The target is a universal stress protein from Bacilli: MSCQYEKILVAIDGSAESELAFEKAVNVAKRNDAALLLTHVIDTRALQSVATFDASVYEKLEREAHDVLNELEEKARAAGLEKVTQIVEFGNPKSLLAIDIPDREGADLIMLGATGLNAFERLLVGSSSEYILRNAKIDILVVRDKEKIL

The starting design is an 84-residue minibinder: EVIEKVVFESPRMRISYQLIPDGDLYELSVYIYFYDKKGNFLFAIAKNMRVRLEDVMSKVKEAVEEAFTGDLGDMIKEALEEQQ

Predicted complex (target, then binder):
């Protein structure tokens, strides 16, 4: 078995692309006998534009994030993966996923889905995925859902 | 001071790197993009490392070889075959 990667961060945002990234991350983690970090960042920048502080809103968002990650963890364990953990953070998804969380957790691979890409683009222009791809300091795999291709 | 170069480009694949000075070393990022036969983006791999200037090209070659033969290689082969 290859041991190239020991700890894999997969970014989960509920999109079809992130679900594809999750499926591939489970396979990569199994091949490497690696730990899988199921990671979701709740974007507080959009909440600031509402200008309302309400602890119950944050608690609801956190519970919903845990519900999604719990379901994915069950799937990963059912597929035979033993080392699965969850991370829920509030903040800026771009910087947290590219730098802060990988550094803190000791991840050596980030896996995420591509968003905002159209059939005529050959590069990840202007997307959150492109920011993470070009600014992270560890290895990254960005994947696209084939059914979004025109 | 940031250097960015494309080292290979075809209808199915694009390889480039970025080099950023970081003290006595350089931050090397190797980007490998894959496309289907219609030119649509399929996936991208970035490999990041700190290198000495004289080692840049050998590390770029190593990163590319790892992408094709390492843990991600079977995934690359599968994706490219599905798109014929």
């Amino acid at each position: 078995m290859s041991c190239q990667y020991e700890k894999i961060l997969v970014a989960i945002d509920g999109s079809a692309e992130s679900e594809l990234a999750f499926e591939k991350a489970v396979n990569v983690a199994k091949r490497n006998d690696a730990a899988l970090l199921l990671t979701h960042v709740i974007d507080t920048r959009a909440l600031q534009s509402v200008a309302t502080f309400d602890a119950s809103v944050y608690e609801k968002l956190e519970r919903e994030a845990h519900d999604v990650l719990n379901e994915l963890e069950e799937k990963a364990r059912a597929a035979g993966l033993e080392k699965v953990t969850q991370i829920v953070e509030f903040g800026n998804p771009k910087s947290l996923l590219a730098i802060d969380i990988p550094d803190r957790e000791g991840a050596d691979l980030i896996m995420l889905g591509a968003t905002g890409l159209n059939a005529f683009e050959r590069l990840l222009v202007g997307s959150s995925s492109e920011y993470i791809l070009r600014n992270a300091k560890i290895d990254i795999l960005v994947v696209r859902d084939k059914e979004k291709i025109l | 001071e940031v250097i960015e170069k494309v080292v290979f480009e075809s209808p199915r694949m694009r390889i480039s790197y970025q080099l950023i000075p970081d003290g006595d070393l350089y931050e090397l990022s190797v980007y490998i993009y894959f496309y289907d036969k219609k030119g649509n983006f399929l996936f991208a791999i970035a490999k990041n490392m700190r290198v000495r200037l004289e080692d840049v090209m050998s590390k770029v070659k190593e990163a590319v070889e790892e992408a094709f033969t390492g843990d991600l290689g079977d995934m690359i082969k599968e994706a490219l075959e599905e798109q014929q």

The site centers on the target strand running from I140 to R144, which pairs with the binder's fourth strand through the backbone of binder L42, A44 and A46. On one side, the binder's sheet and an adjoining loop cover target L117, L123, L124 and L133. On the other, its second helix meets target Y5, K24 and L141. The target's charged R122, R134, K137 and D139 lie around these patches. All structures and binding effects described here are predicted by computation, not measured.

Trial 1 changes A to E at position 46 and K to D at position 47, and predicted binding is reduced. In the starting design's fourth strand, A46 rests against target L133 and I140, and K47 forms a salt bridge with target D139. The variant cannot be placed reliably, so its contacts are unknown. Burying a charge and facing one acid with another are both plausible costs.

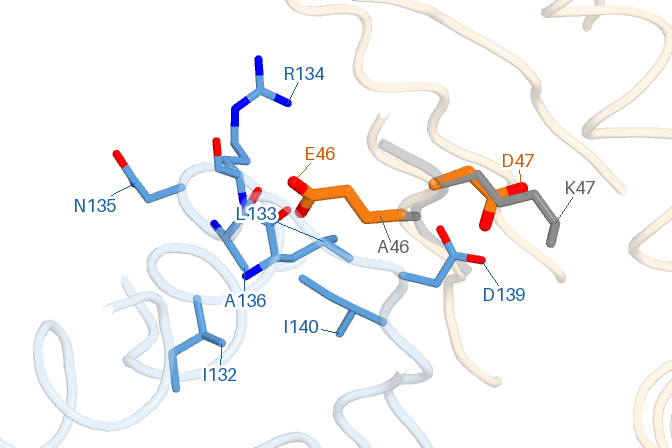
A to E at 46 and K to D at 47, overlaid on the earlier pose, with old side chains gray, new ones orange and target residues, including L133, D139 and I140, blue. Here and below, any dashes link polar atoms that lie close in one sampled model; some don't hold up in repeat predictions, and the text doesn't count them.

Trial 2, L to A at position 42, leaves predicted binding essentially unchanged. This strand residue bonds to target R144 backbone to backbone, which alanine also does. The starting design remains the current lead.

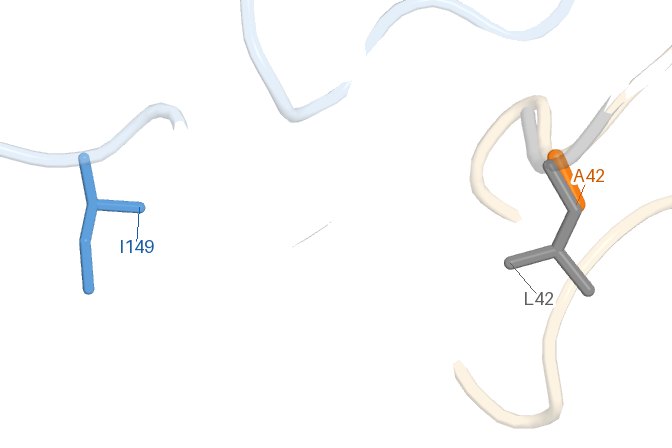
L to A at 42, beside target I149.

With A to V at position 44 in trial 3, predicted binding is greatly improved. Alanine offers only backbone pairing with target V142. Valine keeps that and adds side-chain packing against target L133 and V142. Its branched shape suits a strand and probably fills hydrophobic space that alanine leaves empty. This variant becomes the current lead.

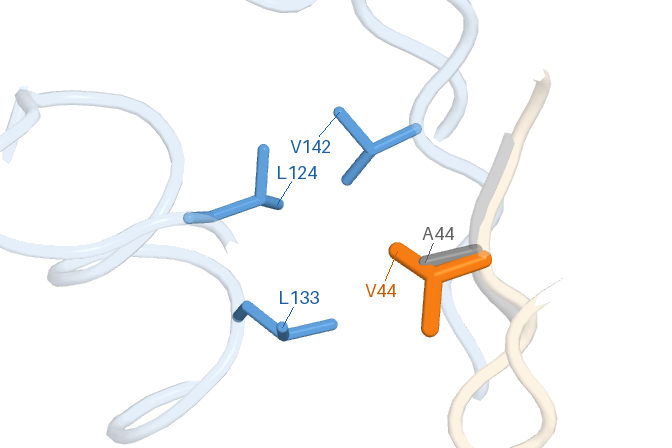
A to V at 44, with target L124, L133 and V142.

Trial 4 combines I to K at position 20 with L to F at position 72. Predicted binding is improved, and both mutations are carried forward. In the second helix, leucine touches target Y5 and V28, whereas phenylalanine reaches Y5, L109 and L141. Position 20, in the second strand, goes from no steady contact to sitting near the like-charged target K137. The ring therefore seems the likelier contributor, though neither mutation is tested alone.

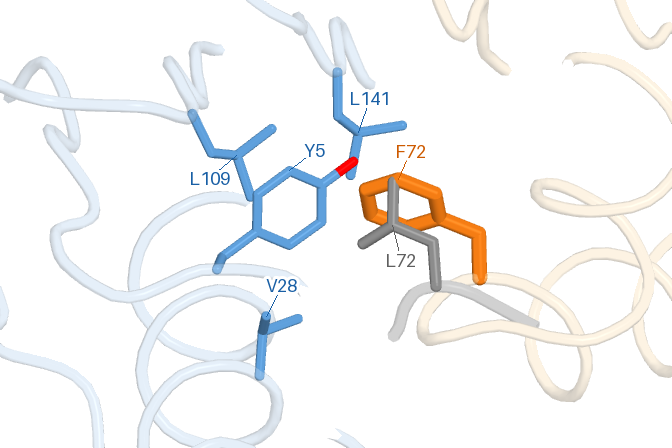
L to F at 72, among target Y5, V28, L109 and L141.

In trial 5, Y to F at position 31 and M to L at position 75 leave predicted binding about the same. The third-strand ring still lies against target L133 and R134, and the helix leucine takes over methionine's contacts with target K24 and L141. Neither conservative swap is kept.

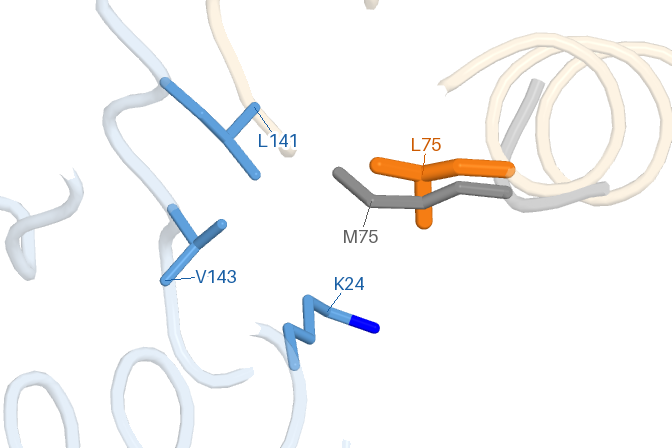
M to L at 75, near target K24, L141 and V143.

Trial 6 makes F to Y at position 43, which reduces predicted binding. Either ring contacts target L141 and V143 from the fourth strand, so the contacts do not explain the loss. One possibility is that the added hydroxyl is costly to bury against these nonpolar side chains.

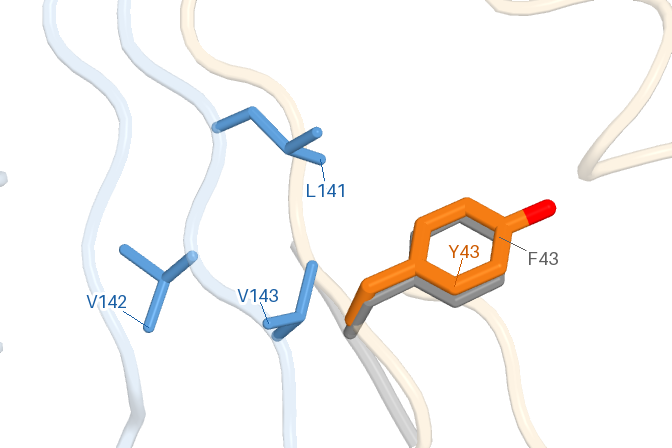
F to Y at 43, alongside target L141, V142 and V143.

Trial 7 brings together Y to L at position 35, F to V at position 41 and D to N at position 71. Predicted binding is greatly reduced. Binder loop residue F41 spans target L117, L124 and R144, while the smaller valine reaches only L117. In another loop, N71 gives up aspartate's salt bridge to target R31. Position 35 has no steady contact either way. Lost aromatic packing is a reasonable suspect, but the effects cannot be separated.

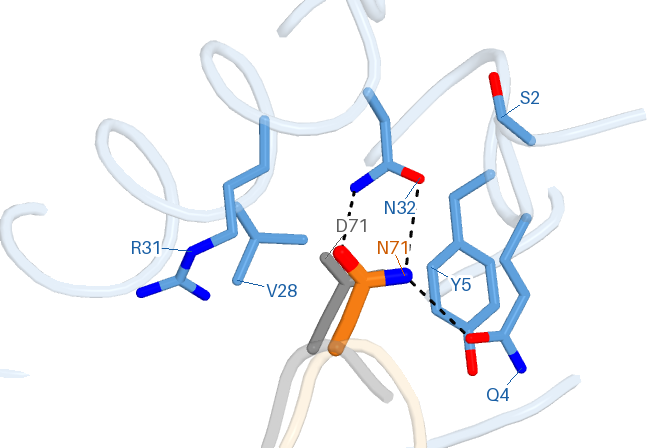
D to N at 71, with target Q4, Y5, R31 and N32.

For trial 8, E to D at position 9, predicted binding is effectively unchanged. The first-strand glutamate has no lasting partner, while aspartate forms a salt bridge with target R122. Surface salt bridges compete with water, which may be why this one adds little. The current lead stays.

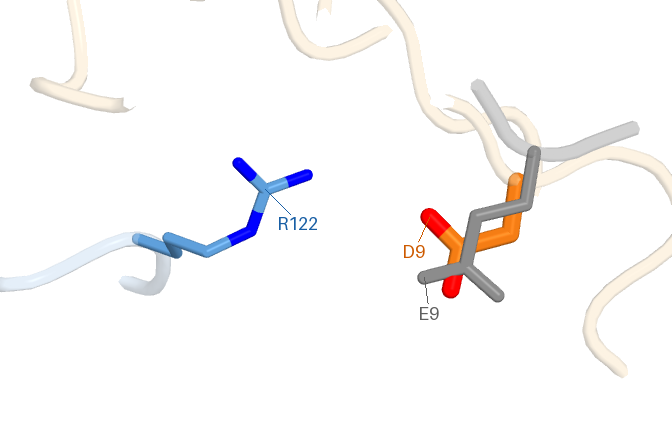
E to D at 9, next to target R122.

Trial 9 pairs F to Y at position 41 with K to M at position 47, and predicted binding is sharply reduced. Tyrosine keeps target L124 and R144 and hydrogen bonds to the backbone of target V142, but loses L117. Methionine still touches target D139, yet lacks lysine's salt bridge to it and hydrogen bond to target Y5. Either mutation could be responsible.

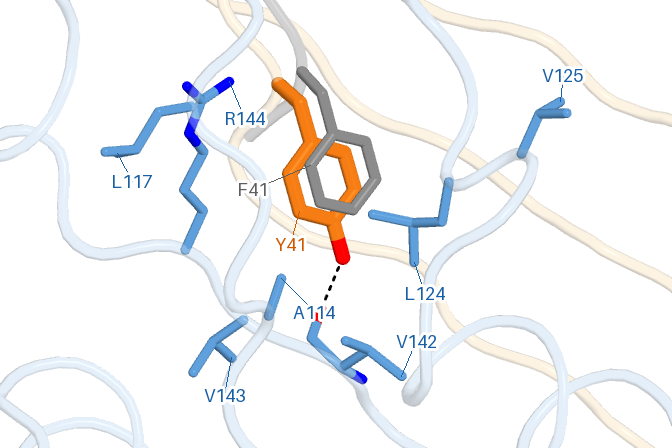
F to Y at 41, among target L117, L124, V142 and R144.

Trial 10 introduces E to D at position 9, I to M at position 32 and I to L at position 45. Predicted binding is improved, and all three join the current lead. In the fourth strand, isoleucine only grazes target I140 and L141, whereas leucine settles against L141. Binder D9 just brushes target R122, and position 32 has no steady target contact before or after. Since D9 alone makes little difference, better packing by L45 is a plausible cause, though M32 could act within the binder.

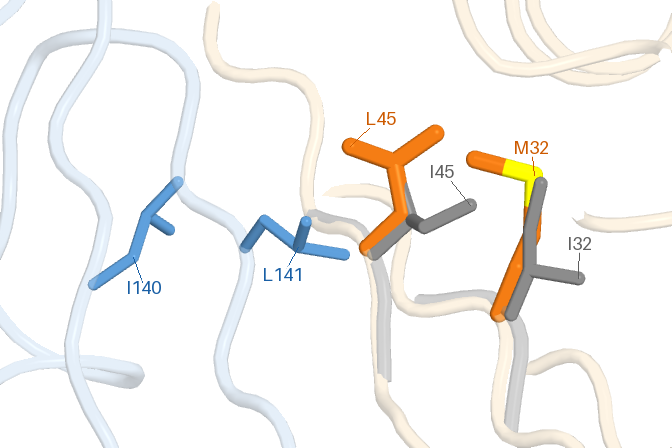
I to L at 45 and I to M at 32, with target I140 and L141.

In trial 11, E to G at position 27 and F to Y at position 72 reduce predicted binding. Glycine removes the salt bridge to target K137 and may loosen the binder's third strand. Tyrosine gains a hydrogen bond to target Y5 but loses phenylalanine's packing with target V28 and L109. Both changes may contribute.

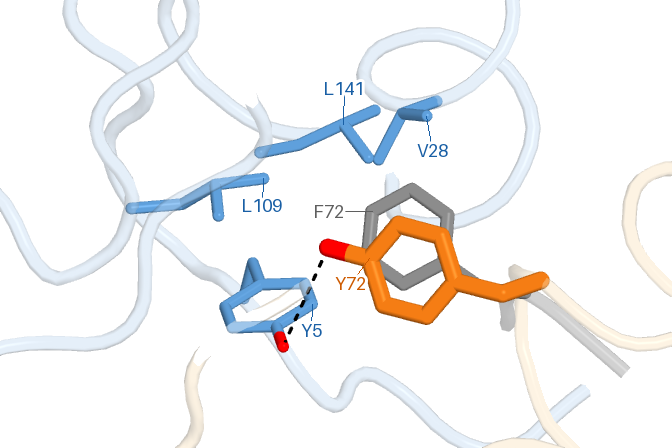
F to Y at 72, among target Y5, V28, L109 and L141.

Trial 12 makes three mutations: D to E at position 9, N to G at position 48 and F to D at position 72. Predicted binding is greatly reduced. Position 9 loses only a glancing contact with target R122. Glycine keeps a backbone bond to target D139 but drops the contacts with A136, K137 and I138. Aspartate bonds to target Y5, but replaces hydrophobic packing with a negative charge near target D139, probably a substantial penalty.

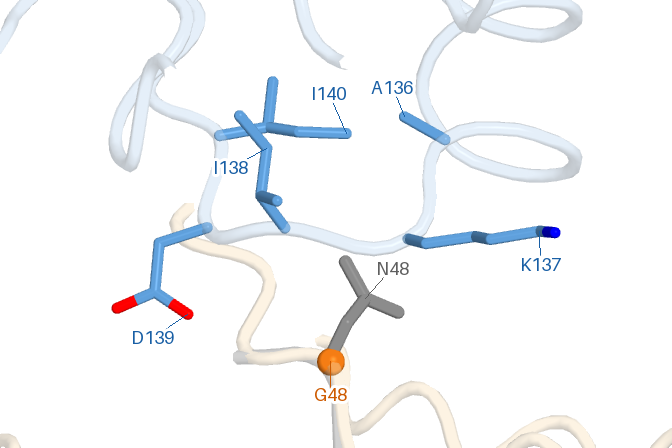
N to G at 48, beside target A136 through I140.

With Q to M at position 18 and K to M at position 38, trial 13 leaves predicted binding about unchanged. In the second strand, M18 rests on target R134, which glutamine hardly reaches, but binder Y31 loses its own contact there, perhaps an even trade. Loop position 38 gives up a faint touch on target L150. Neither mutation is retained.

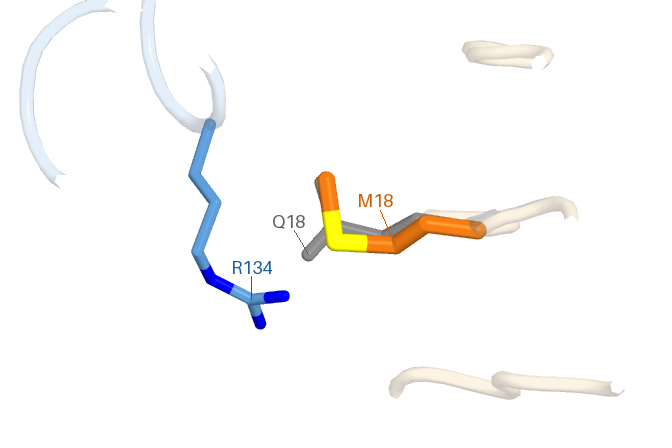
Q to M at 18, next to target R134.

Trial 14 is D to A at position 71, and predicted binding is essentially unchanged. The salt bridge to target R31 and hydrogen bond to target N32 disappear, while a backbone bond to Q4 and packing against Y5 survive. The lost polar contacts apparently bring little net benefit. The current lead keeps D71.

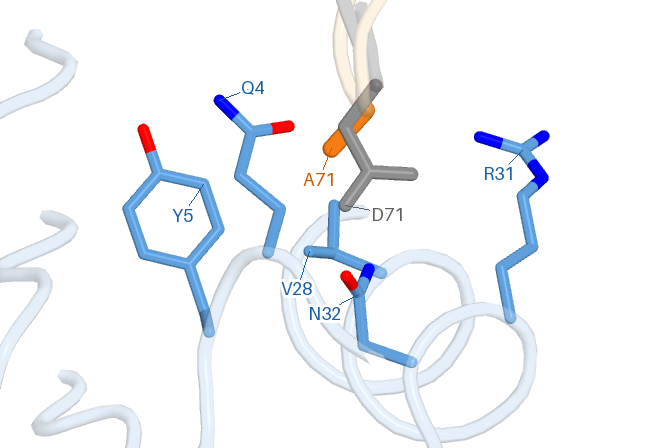
D to A at 71, with target Q4, Y5, R31 and N32.

After F to N at position 72 in trial 15, predicted binding is greatly reduced. Phenylalanine fits among target Y5, V28, L109 and L141, while the small, polar asparagine only skims that patch. Binder D71 also loses its bonds to target Q4 and R31. This single mutation isolates position 72 and suggests that hydrophobic bulk there anchors the helix.

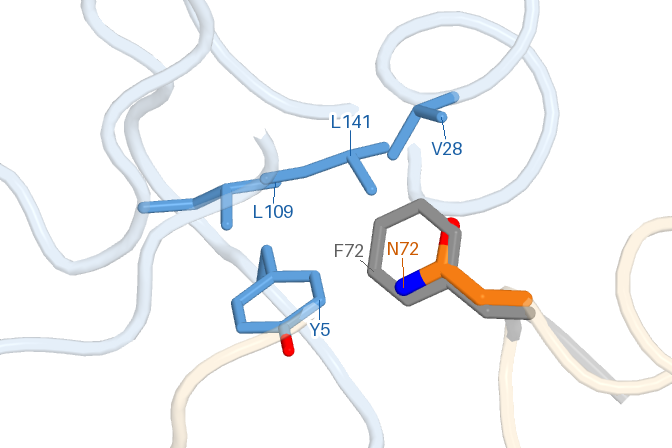
F to N at 72, among target Y5, V28, L109 and L141.

Trial 16, N to A at position 48, leaves predicted binding much as it was. Alanine cannot make asparagine's hydrogen bonds to the backbone of target A136 and I138, but it preserves packing with K137 and I138 and the backbone bond to target D139. The amide seems dispensable, though the current lead retains it.

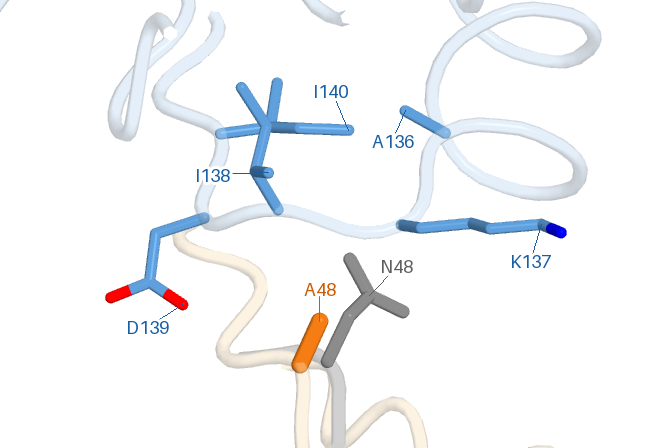
N to A at 48, beside target A136 through I140.

Trial 17 combines V to A at position 44 with A to E at position 46, and predicted binding is strongly reduced. Both positions keep their backbone pairing, but A44 gives up packing with target L133 and V142, reversing trial 3. E46 presses an acidic side chain against target L133 and I140, which may add to the cost.

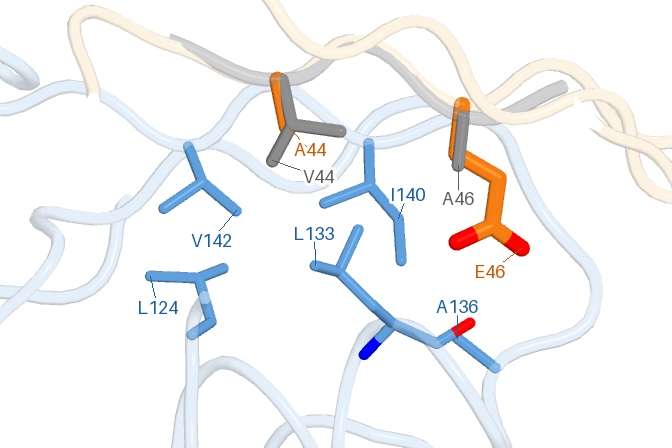
V to A at 44 and A to E at 46, with target L133, I140 and V142.

In trial 18, Y to F at position 31 and N to V at position 48 leave predicted binding roughly unchanged, and neither is kept. The ring still meets target L133 and R134. Valine, like alanine, loses the side-chain hydrogen bonds while staying against target K137 and I138.

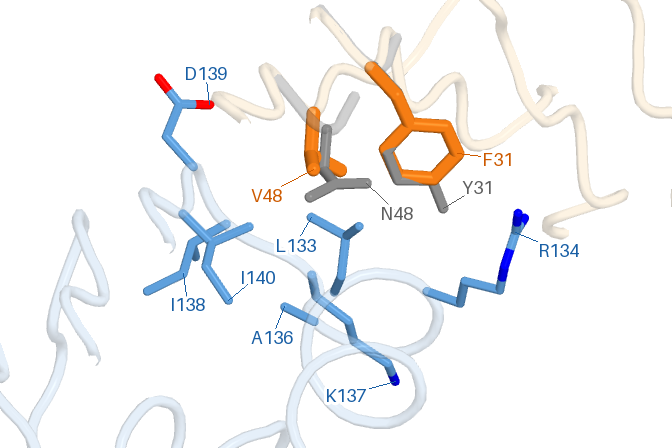
N to V at 48 and Y to F at 31, with target L133, R134, K137 and I138.

The best design overall is the one from trial 10: EVIEKVVFDSPRMRISYQLKPDGDLYELSVYMYFYDKKGNFLFVLAKNMRVRLEDVMSKVKEAVEEAFTGDFGDMIKEALEEQQ

It differs from the start by K20, F72, V44, D9, M32 and L45, and its predicted binding is greatly improved, with a confidently modelled interface.

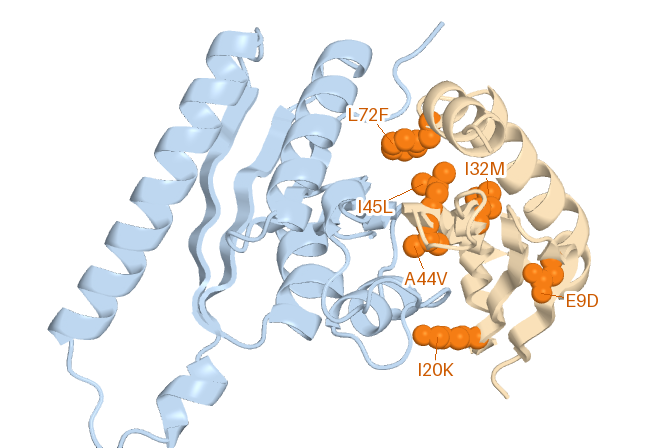
The final complex, with the target pale blue, the binder pale orange and side chains that differ from the start as orange spheres.

The predictions favor a binder that pairs a strand with target I140 to R144 and flanks that pairing with well-fitted hydrophobic side chains. The clearest cases are valine at binder position 44, against target L133 and V142, phenylalanine at 72, in the patch formed by target Y5, V28, L109 and L141, and phenylalanine rather than tyrosine at 43. Combined mutations give less direct support for binder F41, L45 and A46, and for K47 and E27 opposite target D139 and K137.

Binder positions 9, 31, 42, 48, 71 and 75 each accept at least one substitution with little predicted effect, even where polar contacts are lost. The predictions argue against shrinking the hydrophobic anchors, adding hydroxyls to the interface phenylalanines, and placing acids against the nonpolar patches or near target D139.